Mutating a minibinder against a Myxococcia FHA domain-containing protein

Target sequence: MKVFLEVDKGHNAGARYEIAQRSYRAVGRAGGADLTVQLSKEGDQVLDPDDIRRVEDHLHKRSGKPAHSDKPRLGAFSRGRDIRIDDEKVSRAHAMVFVDDDGPSVVDLGSTNGTRVNGDRVEDAELSEGDIVHIGKTRFVVKIEP

Starting binder sequence: NNDDEENERMFAHMAEVKPEIKKLAKENGLTEKEIMKELRAFAARDVKSITDYSPKDLVERLVVKAKAAKAAAQ

The target was an FHA domain-containing protein from Myxococcia, possibly just one domain of it, and the binder was a helical miniprotein of 74 residues. Every structure and binding outcome here came from computation, with nothing measured by experiment.

The site spanned several target strands and loops. The binder's first helix lay along target Lys9, His134 and Lys137 and the loop carrying Arg116, Asn118 and Asp120. Its second and third helices covered target Ser128, Gly130, Ile132 and Val141, and reached Asp8 and Lys143. The starting binder served as the first working design, the best so far against which each variant was compared.

Step 1 was Asp3Glu + Ala43Gly. The backbone of binder Asp3 had hydrogen-bonded to target Lys9, and Ala43 had rested on target Ile132. When it came to this pair, predicted binding got worse, and the working design was unchanged. The variant could not be placed reliably. Glycine may have removed a small hydrophobic contact and loosened the helix, but the two mutations were not separated.

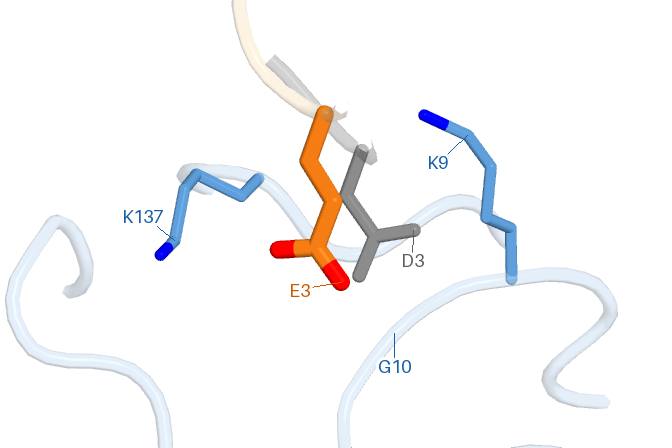
Asp3Glu, with the old side chain in gray, the new one in orange, and target Lys9, Gly10 and Lys137 in blue. Here and below, any dashes link polar atoms that lie close in one sampled model; the text counts only contacts that most of the models share.

Step 2 was Asp4Glu + Ala44Leu. Binder Asp4 had leaned on target Lys137, and the Ala44 backbone had hydrogen-bonded to target Lys143. Mutated this way, the binder was predicted to bind more strongly, and it became the working design. Glu4 kept its contact and added a salt bridge to target Lys89, while Leu44 settled against target Glu129, Gly130 and Lys143. The longer acid's reach, the extra surface buried by leucine, or both may have helped.

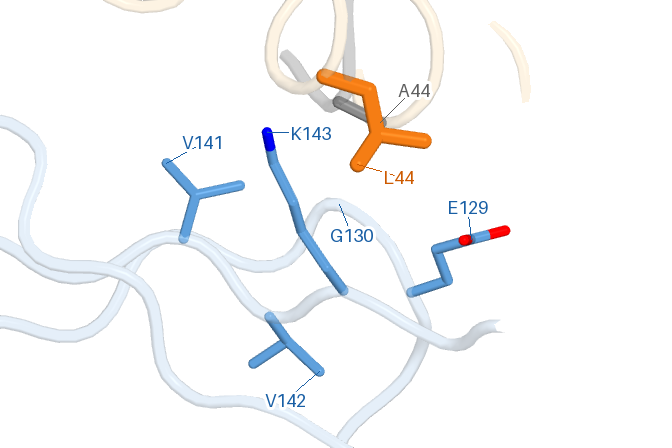
Ala44Leu beside target Glu129, Gly130 and Lys143.

Step 3 was Lys18Ser. Binder Lys18 had hydrogen-bonded to the backbone of target Asn118 and formed a salt bridge with target Asp120. Modelled binding with serine worsened greatly, and lysine was kept. No dependable pose emerged. Serine, short and uncharged, probably could not reach the loop that held this part of the first helix.

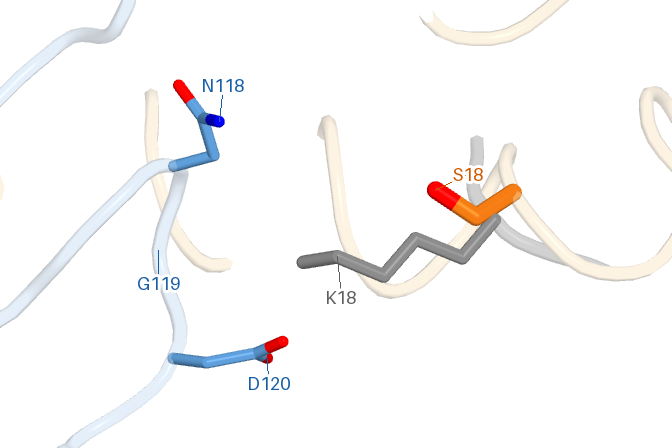
Lys18Ser laid onto the earlier pose, near target Asn118, Gly119 and Asp120.

Step 4 was Asn7Asp + Arg40Ile. Binder Asn7 had hydrogen-bonded to target Lys9, His134 and the Lys137 backbone, while Arg40 lay along target Ser128, Glu129 and Gly130. When the pair was introduced, predicted binding was severely weakened, and it was discarded. The binder's position was uncertain. Branched, nonpolar isoleucine seemed a poor match for that polar loop, although this step alone could not apportion the loss.

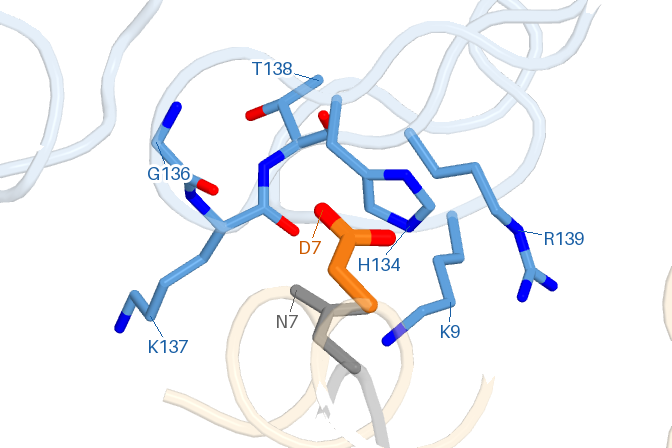
Asn7Asp laid onto the earlier pose, near target Lys9, His134 and Lys137.

Step 5 was Asn1Ser + Leu44Gln. Binder Asn1 had only grazed target Lys137, whereas Leu44 had covered target Glu129, Gly130 and Lys143. The variant's computed affinity decreased relative to the working design, which was retained. Its contacts could not be assigned with confidence. A polar amide may have packed less well than leucine, though the terminal mutation could also have contributed.

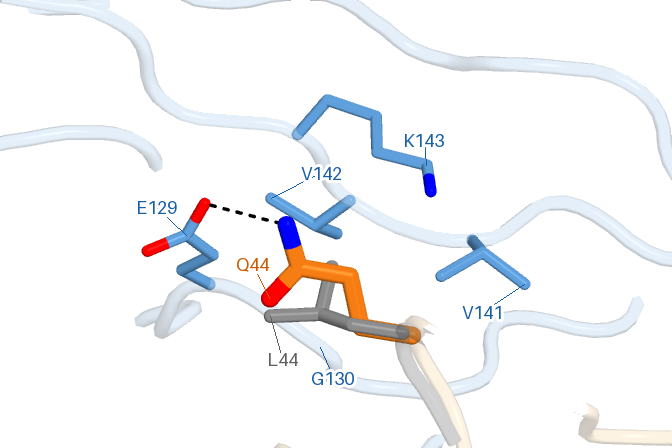
Leu44Gln beside target Glu129, Gly130 and Lys143.

Step 6 was Glu6Ala + Arg40Ala. Binder Glu6 had formed a salt bridge with target Lys9, and Arg40 had stretched across target Ser128 to Gly130. The two alanines made predicted binding weaker and were dropped. No clear arrangement was found. Both mutations cut a long charged side chain to a methyl group, presumably giving up contact on either helix or both.

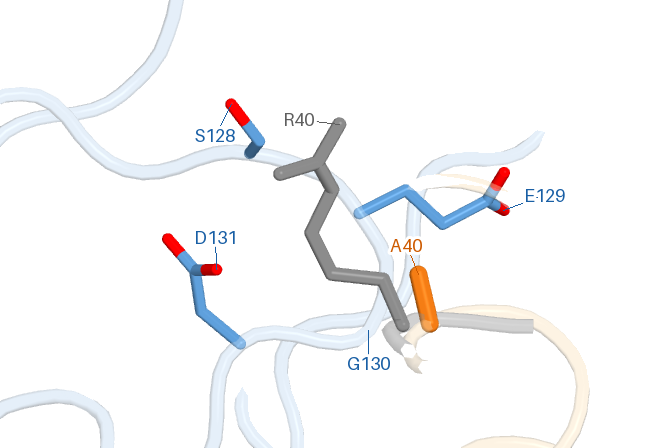
Arg40Ala beside target Ser128, Glu129, Gly130 and Asp131.

Step 7 was Glu6Asp + Lys18Leu. Binder Glu6 had paired with target Lys9, and Lys18 with target Asn118 and Asp120. As for this combination, modelled binding got far worse, and it was set aside. The complex was too uncertain to read. Leucine's side chain could offer the loop neither a hydrogen bond nor a positive charge, a plausible cost, and the shorter acid may have added to it.

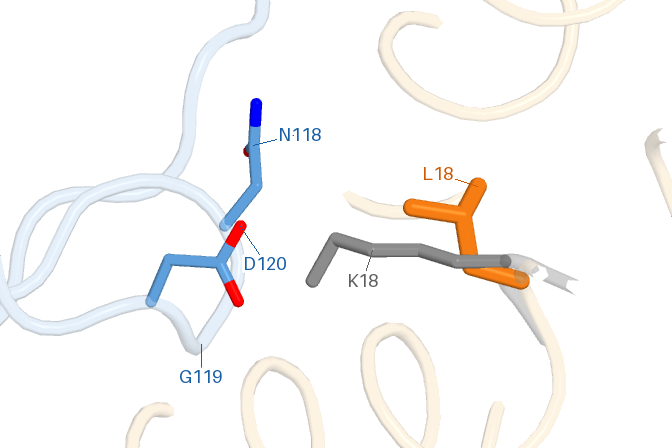
Lys18Leu laid onto the earlier pose, near target Asn118, Gly119 and Asp120.

Step 8 was Asn7Asp + Leu44Arg. Binder Asn7 had bridged target Lys9, His134 and Lys137, and Leu44 had sat against target Glu129, Gly130 and Lys143. With these mutations the binder was expected to bind much less strongly, so the working design stood. There was no trustworthy pose. Arginine might have crowded the patch or repelled target Lys143, but its effect was not isolated.

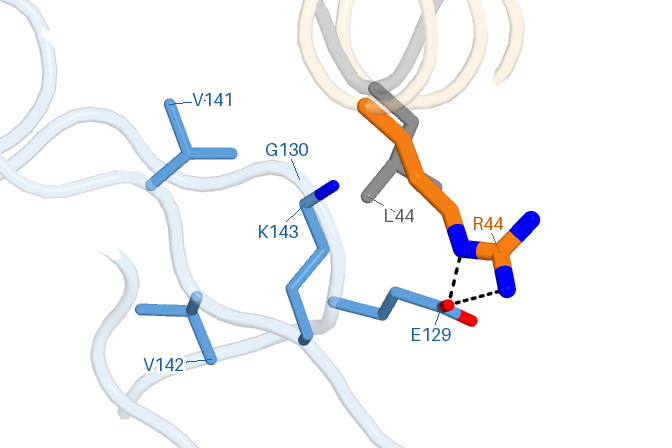
Leu44Arg beside target Glu129, Gly130 and Lys143.

Step 9 was Leu44Thr alone, again replacing the leucine that met target Glu129, Gly130 and Lys143. Predicted binding with threonine worsened sharply, and leucine stayed. The new contacts remained unresolved. Threonine is shorter, more polar and less suited to helices. Together with the glutamine and arginine variants, this suggested a preference for a nonpolar, helix-friendly side chain, despite the charges nearby.

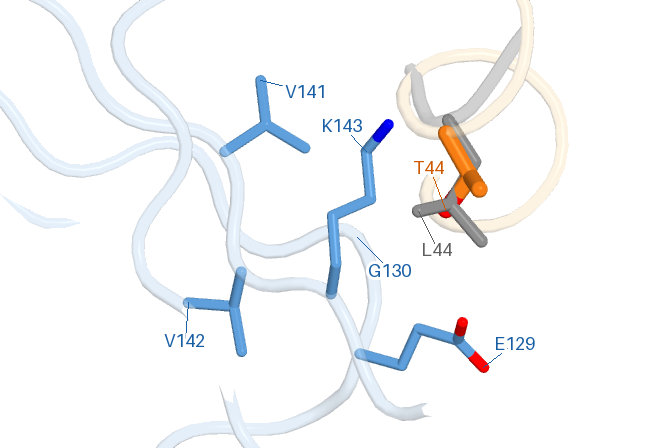
Leu44Thr beside target Glu129, Gly130 and Lys143.

Step 10 was Asn7Asp alone. The binder's asparagine had touched target His134 and hydrogen-bonded to it, to Lys9 and to the Lys137 backbone. When aspartate was introduced, predicted binding improved, and this became the working design. Asp7 traded those contacts for a salt bridge with target Lys9, while binder Glu6 lost its own bridge to that lysine. A negative charge apparently suited this basic patch. The losses in steps 4 and 8 therefore pointed toward Arg40Ile and Leu44Arg, which had probably masked a useful mutation.

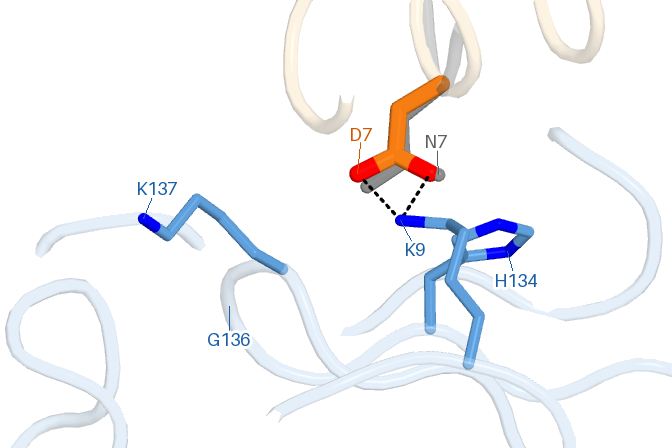
Asn7Asp beside target Lys9, His134, Gly136 and Lys137.

Step 11 was Asp3Gly + Met14Leu. Binder Asp3 by then only brushed target Lys9 and Lys137, and Met14 rested on target Asn118. Computed affinity for this variant fell far below that of the working design, and it was not kept. It had no convincing placement. Glycine may have frayed the helix, or branched leucine may have fitted the loop less well than flexible methionine.

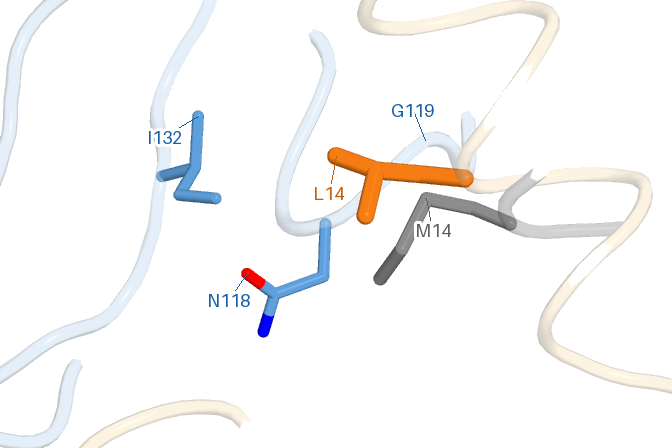
Met14Leu beside target Asn118, Gly119 and Ile132.

Step 12 was Arg40Tyr. The binder's arginine had run along target Ser128, Glu129 and Gly130. Tyrosine made predicted binding much weaker, and arginine was retained. No reliable contacts could be read. As the isoleucine and alanine variants had hinted, this acidic stretch seemed to favor a long, flexible, positive side chain, for which a rigid ring was a poor substitute.

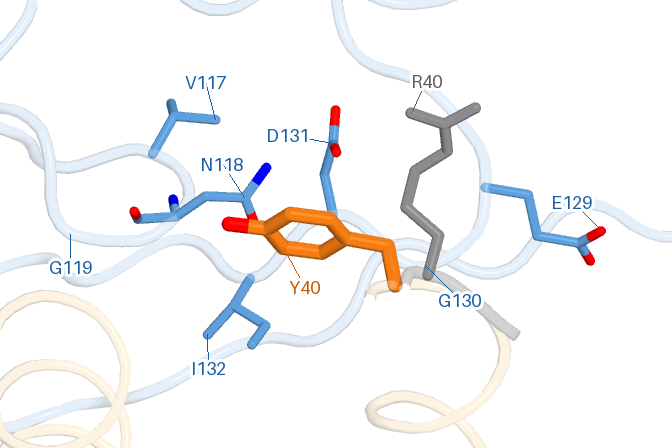
Arg40Tyr laid onto the earlier pose, near target Asn118, Glu129, Gly130 and Asp131.

Step 13 was Glu4Trp + Glu6Asp. Binder Glu4 had paired with target Lys89 and touched Lys137, while Glu6 lay against target Lys9 and now paired with Arg139. When it came to these mutations, modelled binding got much worse, and neither was carried forward. The docking was uncertain. Removing one acid and shortening the other may have broken both salt bridges, though their shares were unknown.

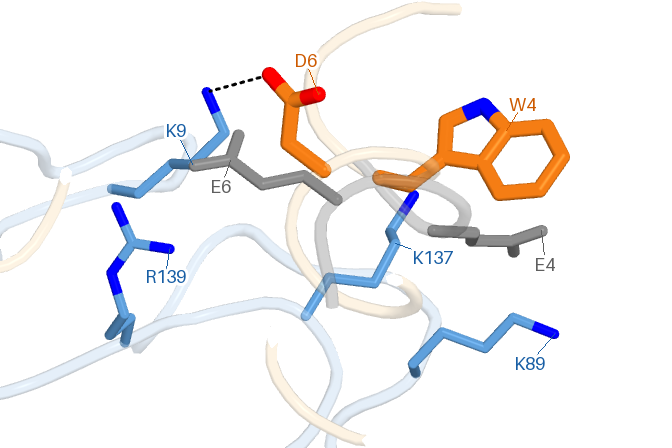
Glu4Trp + Glu6Asp among target Lys9, Lys89, Lys137 and Arg139.

Step 14 was Ala43Asn. The binder's alanine had sat on target Ile132. Changed in this way, the binder was predicted to bind far less strongly, and alanine stayed. Asn43 found no lasting contact, and the binder shifted. Its Glu6 lost target Lys9 and Arg139, and its Met14 lost target Asn118, although binder Asp3, Met10 and Phe11 gained contacts. A larger polar group probably did not fit where the methyl group had been.

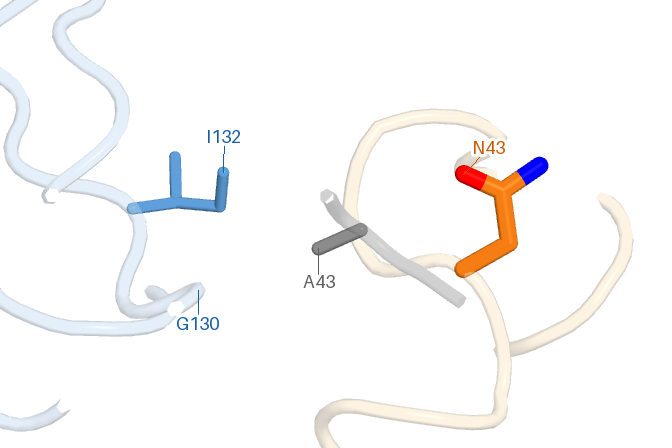
Ala43Asn beside target Gly130 and Ile132.

Step 15 was Met10Phe + Lys18Arg. Binder Met10 had scarcely reached target His134 and Arg139, and Lys18 had engaged the target's Asn118 backbone and Asp120. Predicted binding with the pair improved, giving a new working design. Phe10 pressed against target Ile132 and His134, and binder Phe11 gained target Gly119. Arg18 kept the backbone hydrogen bond and still touched Asp120, but without the salt bridge, and binder Glu6 lost its bridge to target Arg139. Aromatic packing may have outweighed these losses, though neither mutation was tested alone.

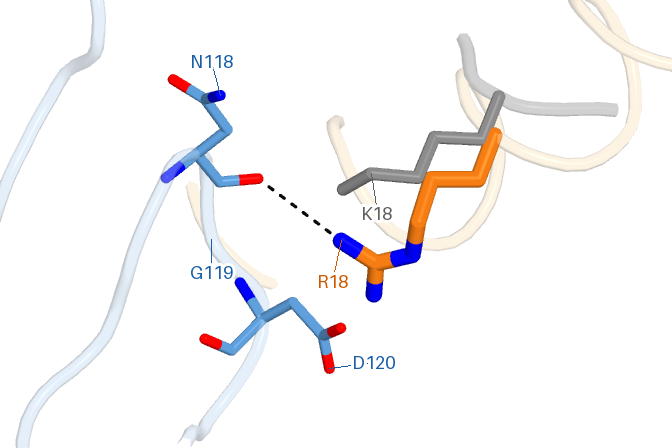
Lys18Arg beside target Asn118, Gly119 and Asp120.

Step 16 was Arg61Glu, in the binder's fourth helix, where arginine had made no persistent target contact. When it was introduced, computed binding was left essentially unchanged, and the mutation was not adopted. Glu61 also stayed clear of the target, although binder Asp3 picked up target Lys137. The charge reversal was probably too remote to matter.

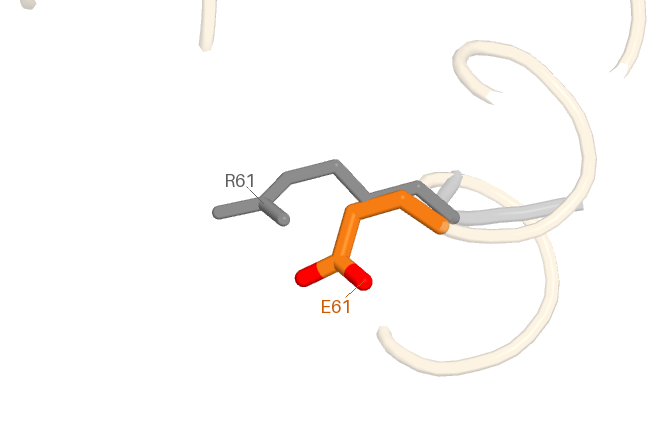
Arg61Glu, with no target residue close enough to be drawn.

Step 17 was Phe11Glu. The binder's ring had nestled against target Arg116, Gly119 and His134. The variant's predicted affinity decreased steeply relative to the working design, so phenylalanine remained. No well-defined complex emerged. Any attraction between glutamate and target Arg116 apparently could not replace the broad surface buried by the ring.

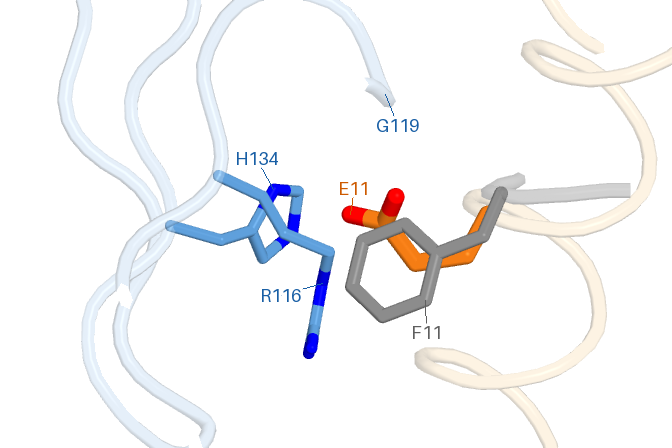
Phe11Glu beside target Arg116, Gly119 and His134.

Step 18 was Glu38Gln, in the binder's second helix, where glutamate had no regular partner on the target. The mutation made modelled binding little different and was not kept. Gln38 likewise had no partner, which probably explained the tolerance. Elsewhere, binder Asp3 touched target Lys137 and binder Glu6 regained target Arg139, without evident benefit.

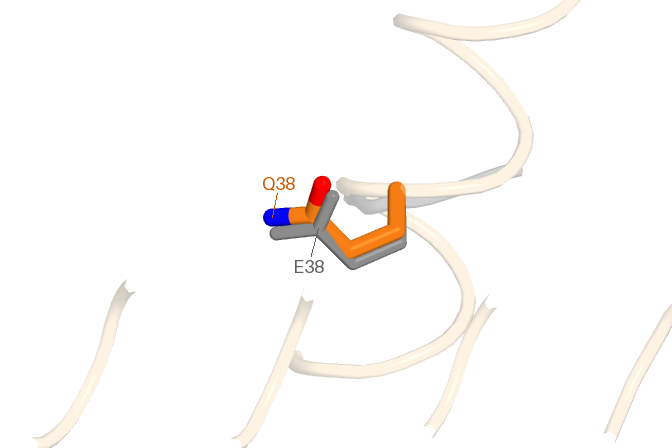
Glu38Gln, with no target residue near enough to be shown.

The best design overall came from step 15. It carried Asp4Glu + Asn7Asp + Met10Phe + Lys18Arg + Ala44Leu, had a confidently modelled interface, and was predicted to bind far better than the start.

Final binder sequence: NNDEEEDERFFAHMAEVRPEIKKLAKENGLTEKEIMKELRAFALRDVKSITDYSPKDLVERLVVKAKAAKAAAQ

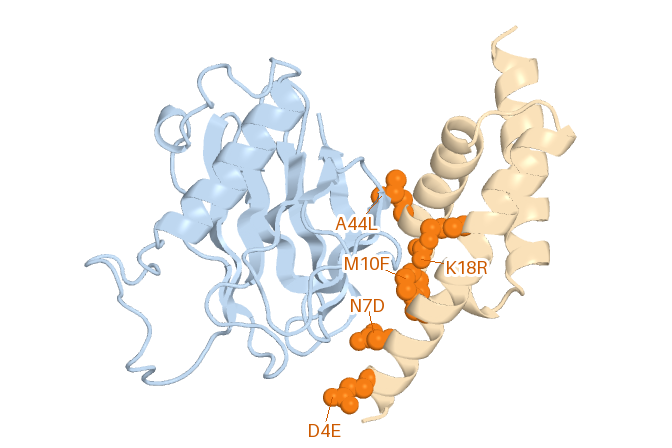
The whole final complex, with the target in pale blue, the binder in pale orange, and side chains that differ from the start as orange spheres.

The predictions favored acids early in the binder's first helix, with Glu4 facing target Lys89 and Glu6 and Asp7 beside target Lys9. Nonpolar packing followed, with binder Phe10 on target Ile132 and His134, Phe11 on target Arg116, Gly119 and His134, and Met14 on target Asn118 and Gly119. Binder position 18 suited a long, positive hydrogen-bond donor, lysine or arginine, that could reach the target's Asn118 backbone.

On the second helix, the predictions favored arginine at 40 along target Ser128 to Asp131, a small alanine at 43 against target Ile132, and leucine at 44 over target Glu129, Gly130 and Lys143. Binder Val47, on target Ile132 and Val141, and Lys48, paired with target Asp8, completed the interface but were never varied.

The clearest things to avoid, judged by single mutations, were an acid at 11, a short neutral residue at 18, an aromatic ring at 40, a larger polar group at 43 and threonine at 44. Glycine in the helices and a shortened acid at 6 also fared poorly, but were tried only alongside other mutations. Charge changes at 38 and 61, off the interface, left predicted binding about where it was.